Biochemist: The target is the bacterial molybdopterin synthase sulfur carrier subunit: MTVCVLIFAHLKSVLGADALTLSQPEGATVRDLLHQLQEVYPALTPWLESTRVAVNREYATLDTLLHHGDEVALIPPVSGG

The starting binder is a nanobody, numbered sequentially rather than by an antibody scheme: DVQLQASGGGSVQAGGSLRLSCVASQNDSYISAMGWYRQVPGSQRERVALIPQVHPIYAGSVEGRFTISRDNAKNSIYLQMNNLKPEDSAVYYCRAFASGSYWGQGTQVTVSS

A model of the two together, with the target as the first chain:
Amino acid sequence: MTVCVLIFAHLKSVLGADALTLSQPEGATVRDLLHQLQEVYPALTPWLESTRVAVNREYATLDTLLHHGDEVALIPPVSGG
Amino acid sequence: DVQLQASGGGSVQAGGSLRLSCVASQNDSYISAMGWYRQVPGSQRERVALIPQVHPIYAGSVEGRFTISRDNAKNSIYLQMNNLKPEDSAVYYCRAFASGSYWGQGTQVTVSS
Repeated sequence: MTVCVLIFAHLKSVLGADALTLSQPEGATVRDLLHQLQEVYPALTPWLESTRVAVNREYATLDTLLHHGDEVALIPPVSGG
Repeated sequence: DVQLQASGGGSVQAGGSLRLSCVASQNDSYISAMGWYRQVPGSQRERVALIPQVHPIYAGSVEGRFTISRDNAKNSIYLQMNNLKPEDSAVYYCRAFASGSYWGQGTQVTVSS
């Protein structure tokens, strides 16, 4: 299966991209996706600890299951909150 | 599923060059990234070079000497290794990130001083 990872805020500058396409095994979770992101895009690693994840515009947990065609947003923290 | 066939290893003198090739069979899966890892006996496998959808990434010890390239039409990657050093001697493994993580069987690189 494939998912579309949407990149926001300063993460765009870190990667030089605003979207990525990633392949995952069937039954993969947000946790599995974040692990692959760190493997494939190590420049993200310092920011992922504080980054929230949304799947199809809903905030997700690390155990949220992913499905083919899901849109996974990487939402870094809002400064000054 | 992805099967990986690596080739191009061998023995060279220090300062020499080698070119590794890795071909992915079964091109019906989207491959997110491909790369090269290496392992010296008694050590863990380390990332040497990776080519994702954006800029290639290199281990600091090989930057400026190694170049990874990708041919999407052939589902292949290459590693051009220039100015080889004895510490580059290792088994080199091709890896692909697709519906799973897939590894080739490795190819030996030996650099003699």

Where do they meet?

Structural biologist: On the target's strand residues Thr2 and Leu20 to Gln24, helical Gln36, Glu39, Val40 and Pro42, and loop residues Pro25 and Tyr41. All structures and binding effects here are predictions, so experiments might disagree.

Biochemist: The binder's Leu50 in CDR2 rests against target Val40, and its Phe97 in CDR3 against Glu39 and Val40. Following p.Leu50Phe and p.Phe97Leu, how does binding compare with the start?

Structural biologist: It is predicted to be far worse, with no reliable docking. Either change could upset the fit around target Val40.

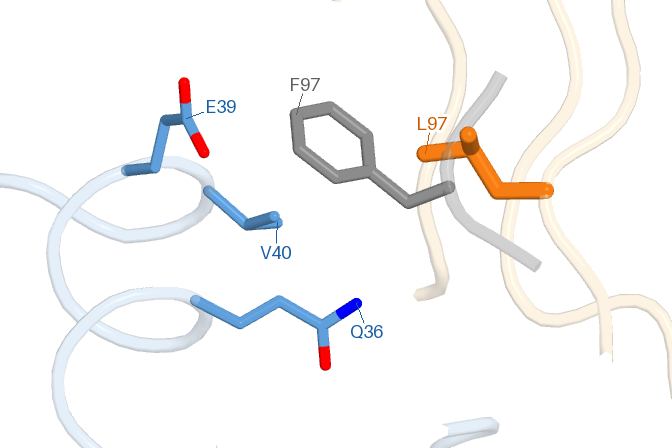
Binder p.Phe97Leu near target Gln36, Glu39 and Val40, with old side chains gray, new ones orange and target residues blue. Throughout, dashed lines are the polar contacts of just the one model drawn; a bond that most other predictions lack is treated as absent in the text.

Biochemist: In CDR1, Ser32 touches target Leu22 and hydrogen-bonds to the Ser23 backbone. Is weaker binding predicted for p.Ser32Ala with p.Phe97Tyr?

Structural biologist: No, comparable binding is expected, and the start remains the running best. Ala32 loses the hydrogen bond, while Tyr97 keeps an aromatic ring against target Glu39 and Val40.

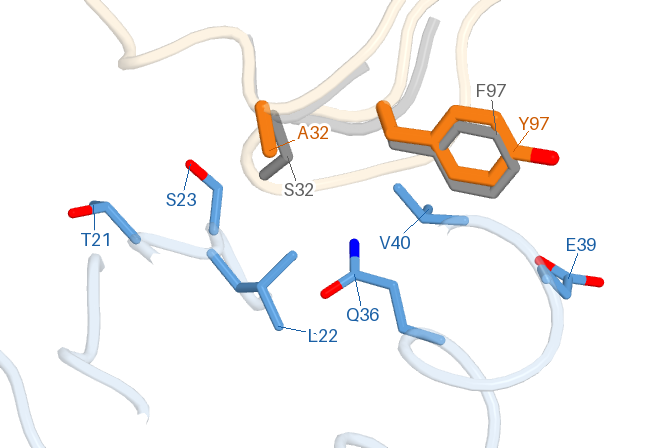
Binder p.Ser32Ala and p.Phe97Tyr near target Leu22, Ser23, Glu39 and Val40.

Biochemist: Binder Tyr30 contacts target Thr2 and Thr21, and its backbone bonds to Ser23. Would p.Tyr30Ile with p.Ser32Asn tighten or loosen the grip?

Structural biologist: Tighten it, the predictions say, so both carry forward. Ile30 gives up only target Thr2. Asn32 keeps the Ser23 bond and adds one to Gln36, so its longer amide may help by bridging strand and helix. Binder Ala98 also bonds to Gln36, though framework Arg47 releases the Glu39 backbone.

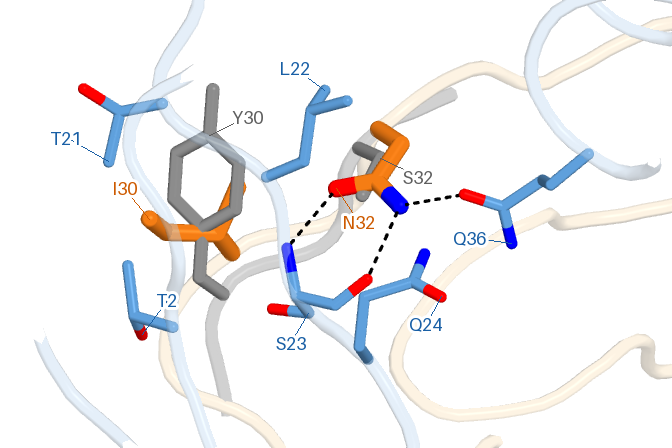
Binder p.Tyr30Ile and p.Ser32Asn near target Thr21, Ser23 and Gln36.

Biochemist: Binder Ser99 in CDR3 grazes target Ser23 to Pro25. Does p.Ser99Gly with p.Leu50Phe outperform the running best?

Structural biologist: No, it is predicted to underperform badly. Phe50 still meets target Val40 and Arg47 gains bonds, but Ile57 leaves target Pro42 and Ala98 loses Gln36. The larger ring may shift the fit.

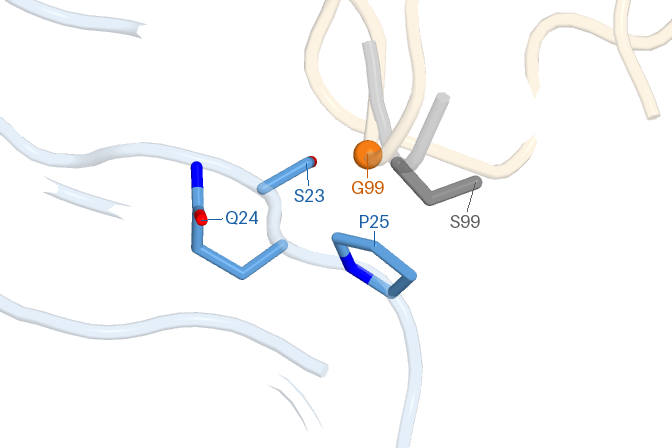
Binder p.Ser99Gly beside target Ser23, Gln24 and Pro25.

Biochemist: Binder Asn32 and Ala98 both bond to target Gln36. How does p.Asn32Ile with p.Ala98Pro compare?

Structural biologist: Predicted binding is much worse, and the placement uncertain. Isoleucine's side chain cannot hydrogen-bond and proline lacks a backbone NH, so both links are probably at risk.

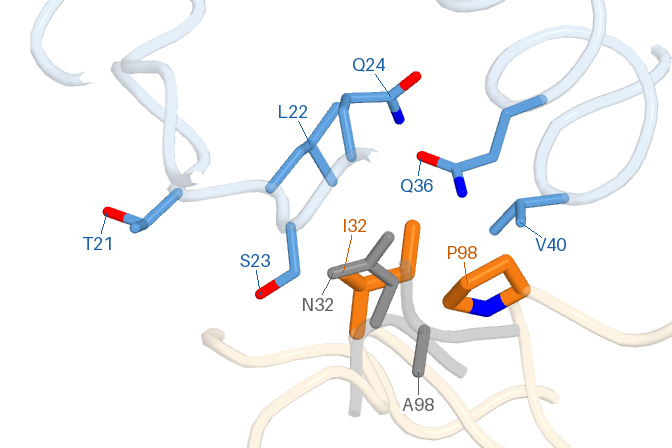
Binder p.Asn32Ile and p.Ala98Pro near target Ser23 and Gln36.

Biochemist: Is weaker binding expected from p.Asn32Tyr and p.Phe97Gln, replacing that bridging amide and the ring on target Val40?

Structural biologist: Yes, much weaker binding is predicted, with no convincing complex. Tyrosine may be too large there, and glutamine covers a hydrophobic surface poorly.

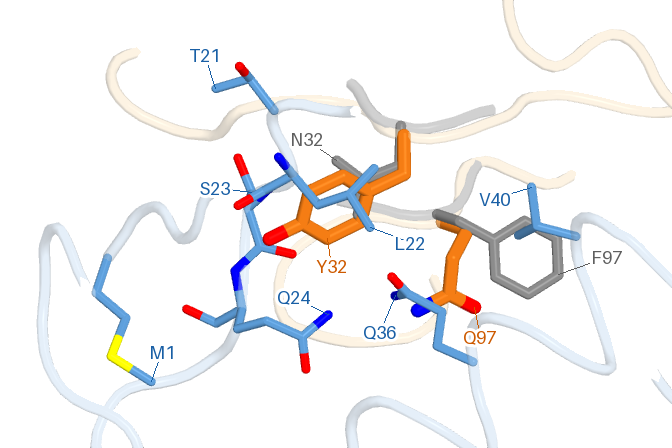
Binder p.Asn32Tyr and p.Phe97Gln, overlaid on the earlier pose, near target Leu22, Gln36 and Val40.

Biochemist: Binder Ala33 touches target Val40, and Arg95 forms a salt bridge with target Glu39. Would p.Ala33Asp with p.Arg95Asn tighten the grip?

Structural biologist: It is expected to loosen it greatly; no dependable pose emerges. Plausibly, putting a charge against valine and removing the salt bridge are both costly.

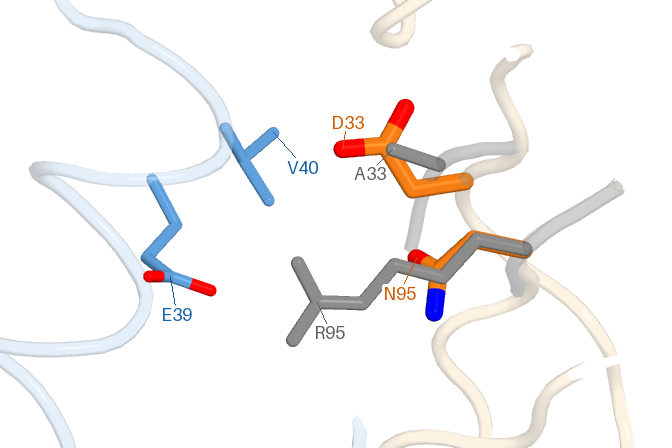
Binder p.Ala33Asp and p.Arg95Asn, overlaid on the earlier pose, near target Glu39 and Val40.

Biochemist: Does p.Phe97Glu with p.Ser99Asn, altering the ring beside target Glu39 and the light contact near Pro25, outperform the running best?

Structural biologist: No, it falls far short in the predictions. Binder Glu97 sits near target Glu39, where like charges probably repel. Asn99 only brushes the target, and Ala98 loses its bond.

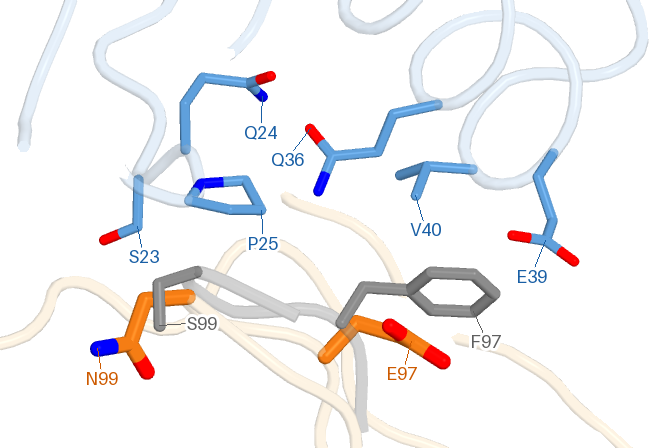
Binder p.Phe97Glu and p.Ser99Asn near target Pro25, Glu39 and Val40.

Biochemist: How about p.Ala33Glu and p.Ala98Phe, at the alanines facing target Val40 and Gln36?

Structural biologist: Modelled binding is far worse, without a settled pose. Both add bulk where room may be scarce, and one adds charge.

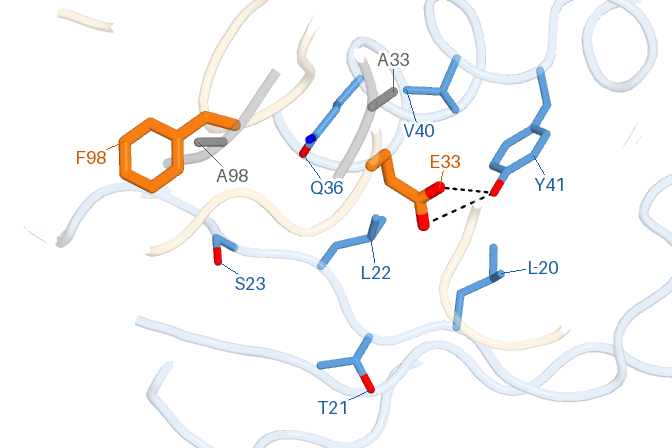
Binder p.Ala33Glu and p.Ala98Phe near target Gln36, Val40 and Tyr41.

Biochemist: Binder Val54 in CDR2 leans on target Tyr41, while Ser99 hardly engages. Is weaker binding predicted for p.Val54Gly with p.Ser99Asp?

Structural biologist: No, better binding is expected, and this becomes the running best. The contacts don't explain it: Gly54 has no steady partner, Asp99 remains peripheral, and Ala98 loses its bond to target Gln36.

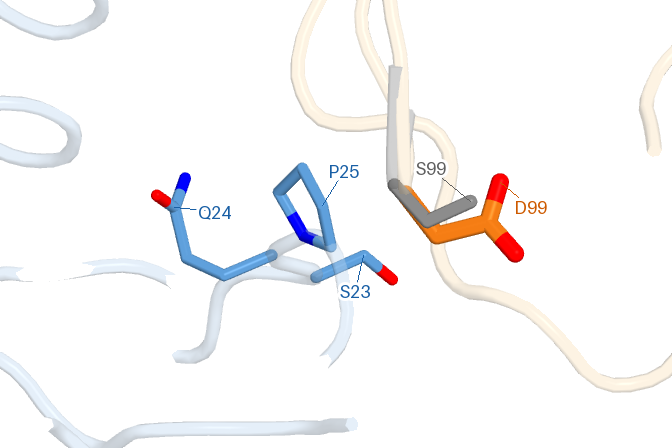
Binder p.Ser99Asp beside target Ser23, Gln24 and Pro25.

Biochemist: Would p.Ala33Val, against target Val40, and p.Asp99His, at that periphery, tighten or loosen the grip?

Structural biologist: Loosen it sharply, by prediction, leaving no trustworthy docking. Even uncharged valine may overfill position 33, though losing the aspartate could also matter.

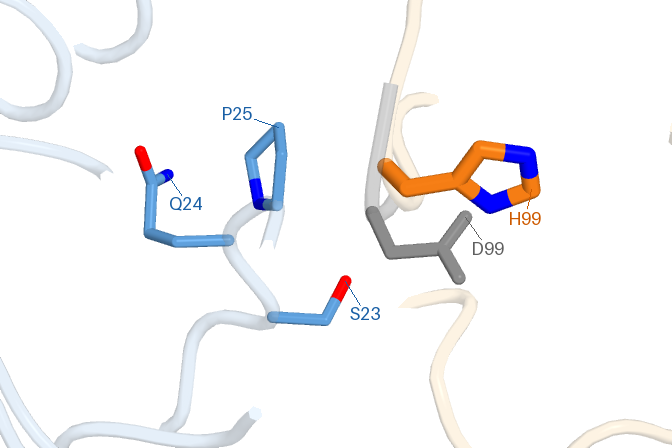
Binder p.Asp99His beside target Ser23, Gln24 and Pro25.

Biochemist: Does restoring two serines, with p.Asn32Ser at the bridge and p.Asp99Ser at the edge, outperform the running best?

Structural biologist: No, it is computed to underperform heavily. Ser32 touches target Leu22 but bonds to neither Ser23 nor Gln36, a likely cost. Ser99 stays marginal.

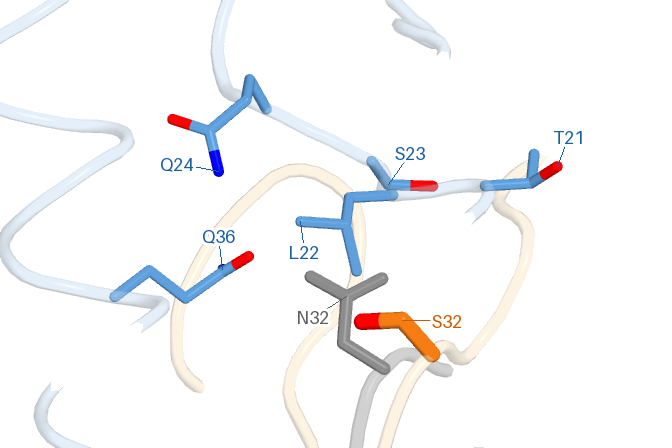
Binder p.Asn32Ser near target Leu22, Ser23 and Gln36.

Biochemist: Binder Leu50 still meets target Val40, and Ala98 now skims Ser23, Gln24 and Gln36. Following p.Leu50Val and p.Ala98Ser, how does binding compare?

Structural biologist: It is predicted to be better, so both are kept. The Ser98 backbone bonds to target Gln36. Val50 draws back from Val40, perhaps making room for Arg47, which now bonds to that residue's backbone and touches Pro42. Binder Ile57 moves from Pro42 to Tyr41, and Gln53 loses its backbone bond to Tyr41.

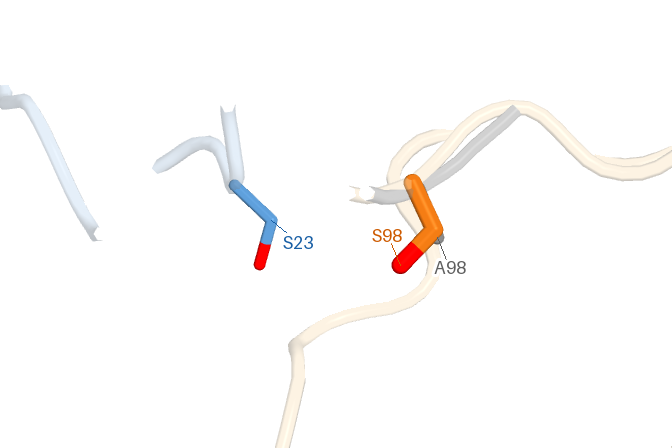
Binder p.Ala98Ser near target Ser23.

Biochemist: Is weaker binding expected from p.Ser98His and p.Asp99Glu, enlarging the Gln36 partner and its lightly engaged neighbor?

Structural biologist: Yes, far weaker binding is predicted. Yet His98 keeps the bond, and Glu99 lies against target Ser23 to Pro25 and bonds to the Met1 backbone. The contacts offer no explanation.

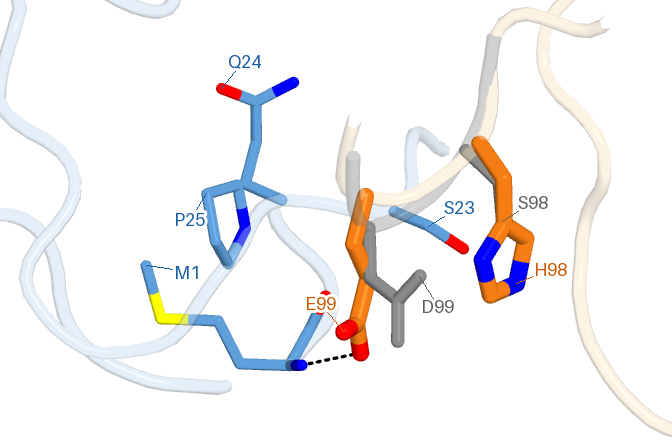
Binder p.Ser98His and p.Asp99Glu near target Met1, Ser23 and Pro25.

Biochemist: Binder Ile30 rests on target Thr21. Would p.Ile30Thr, with p.Asn32Met at the bridge, tighten the grip?

Structural biologist: It is expected to loosen it considerably. Thr30 loses target Thr21, and Phe97 loses a contact with Gln36. Met32 reaches Leu22, Gln36, Leu37, Val40 and Tyr41, but that packing may not replace asparagine's hydrogen bonds.

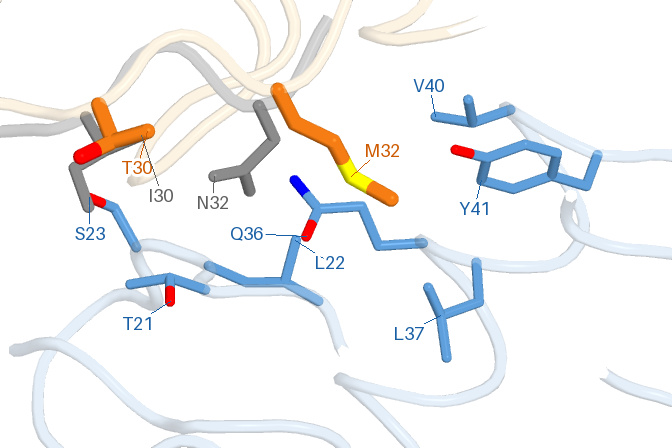
Binder p.Ile30Thr and p.Asn32Met near target Thr21, Leu22, Leu37 and Tyr41.

Biochemist: Does p.Ile30Tyr with p.Asp99Ser, restoring the original residues by target Thr21 and Pro25, outperform the running best?

Structural biologist: No, it is predicted to underperform. Tyr30 keeps its backbone bond but misses target Thr21, while Ser99 settles against Gln24. Asn32 is retained, which may be why the drop is smaller than with the two serines.

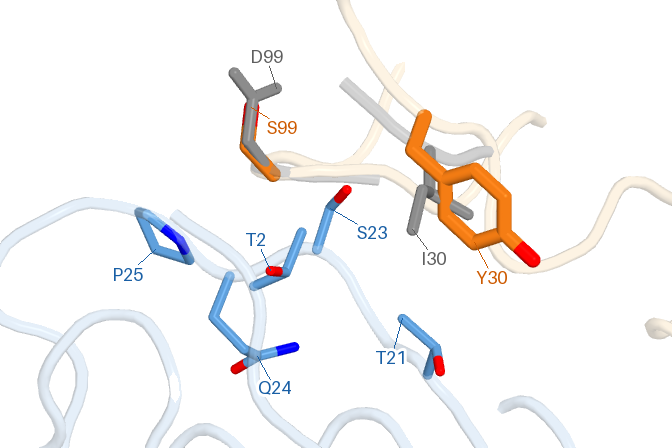
Binder p.Ile30Tyr and p.Asp99Ser near target Thr21, Ser23 and Gln24.

Biochemist: How do p.Ile30Phe, at target Thr21, and p.Val50Trp, just brushing Val40, compare?

Structural biologist: Predicted binding is much worse. Phe30 preserves the contacts, and Trp50 touches target Val40 and bonds to its backbone. Arg47 trades that bond for a salt bridge with Glu39, Ala33 loses Val40, and Asn32 loses its Gln36 bond. Tryptophan's bulk probably displaces them.

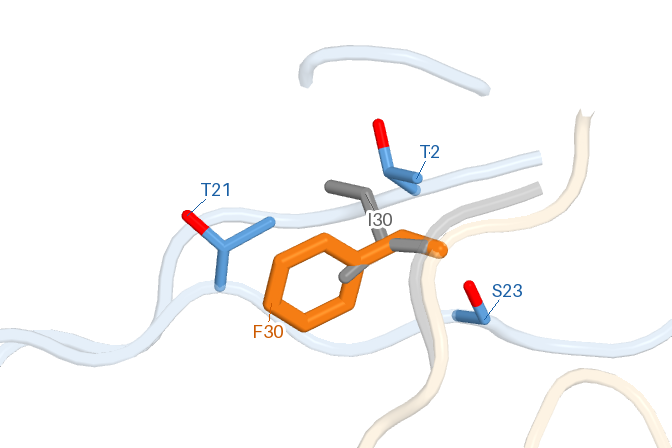
Binder p.Ile30Phe near target Thr2, Thr21 and Ser23.

Biochemist: Binder Pro52 sits against target Tyr41. Is weaker binding predicted for p.Pro52Leu with p.Asn32Ile at the bridge?

Structural biologist: Yes, much weaker binding is expected, with no credible pose. The amide's bonds are unavailable, and losing proline may reshape CDR2.

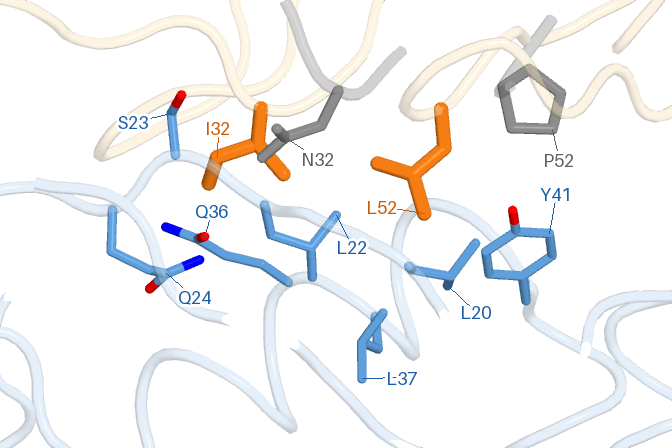
Binder p.Asn32Ile and p.Pro52Leu near target Ser23, Gln36 and Tyr41.

Biochemist: Binder Ile57 touches target Tyr41, and Phe97 covers Gln36, Glu39 and Val40. Would p.Ile57Leu with p.Phe97Asn tighten or loosen the grip?

Structural biologist: Loosen it greatly, in the predictions. Leu57 shifts to target Pro42. Asn97 bonds to Gln36 but leaves Glu39, while Asn32 and Arg47 lose their bonds to Gln36 and Val40. A small amide seems a poor substitute for the ring.

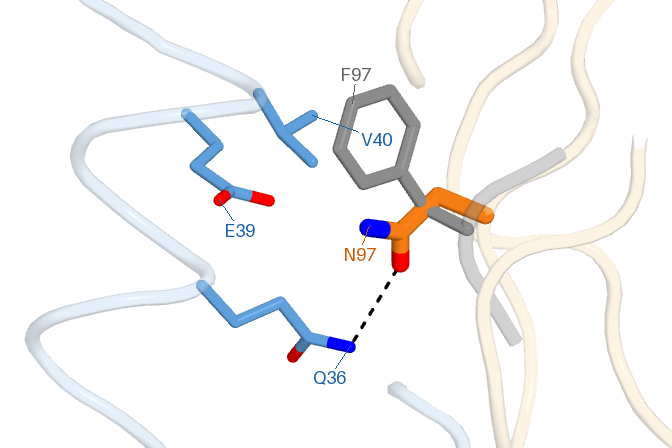
Binder p.Phe97Asn near target Gln36, Glu39 and Val40.

Biochemist: Which design is best overall?

Structural biologist: The one carrying p.Tyr30Ile, p.Ser32Asn, p.Leu50Val, p.Val54Gly, p.Ala98Ser and p.Ser99Asp, confidently docked and predicted to bind far better than the start: DVQLQASGGGSVQAGGSLRLSCVASQNDSIINAMGWYRQVPGSQRERVAVIPQGHPIYAGSVEGRFTISRDNAKNSIYLQMNNLKPEDSAVYYCRAFSDGSYWGQGTQVTVSS

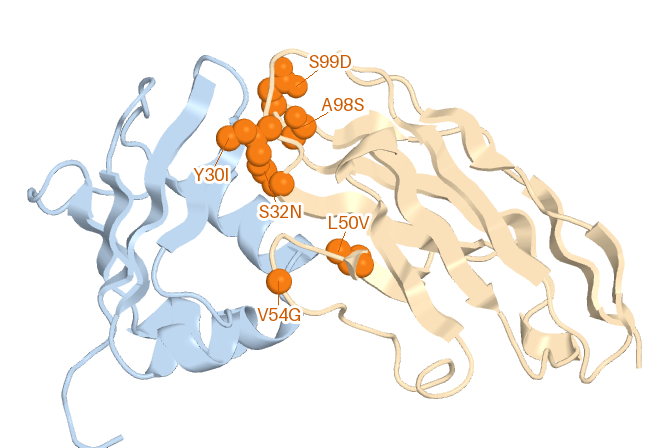
The final complex, with the target pale blue, the binder pale orange and side chains that differ from the start as orange spheres.

Biochemist: What does this target want from a binder?

Structural biologist: Changes came in pairs, so individual preferences are inferences. Along the target's strand, the predictions favor Ile30 on Thr21, Gln53 bonding to the Thr21 backbone, and Asn32 linking Ser23 to helical Gln36, which also bonds to the backbone of binder Ser98.

Around target Glu39 and Val40, they favor tiny Ala33, an aromatic ring at 97, Arg95 for the salt bridge, and a modest side chain at 50 alongside Arg47's bonds to the target backbone. Binder Pro52 and Ile57 cover target Tyr41. Gly54 and Asp99 are favored together, for unclear reasons.

They disfavor bulk at binder positions 32, 33, 50 and 98, and acidic residues at 33 or 97. Extra contacts alone do not ensure better predicted binding.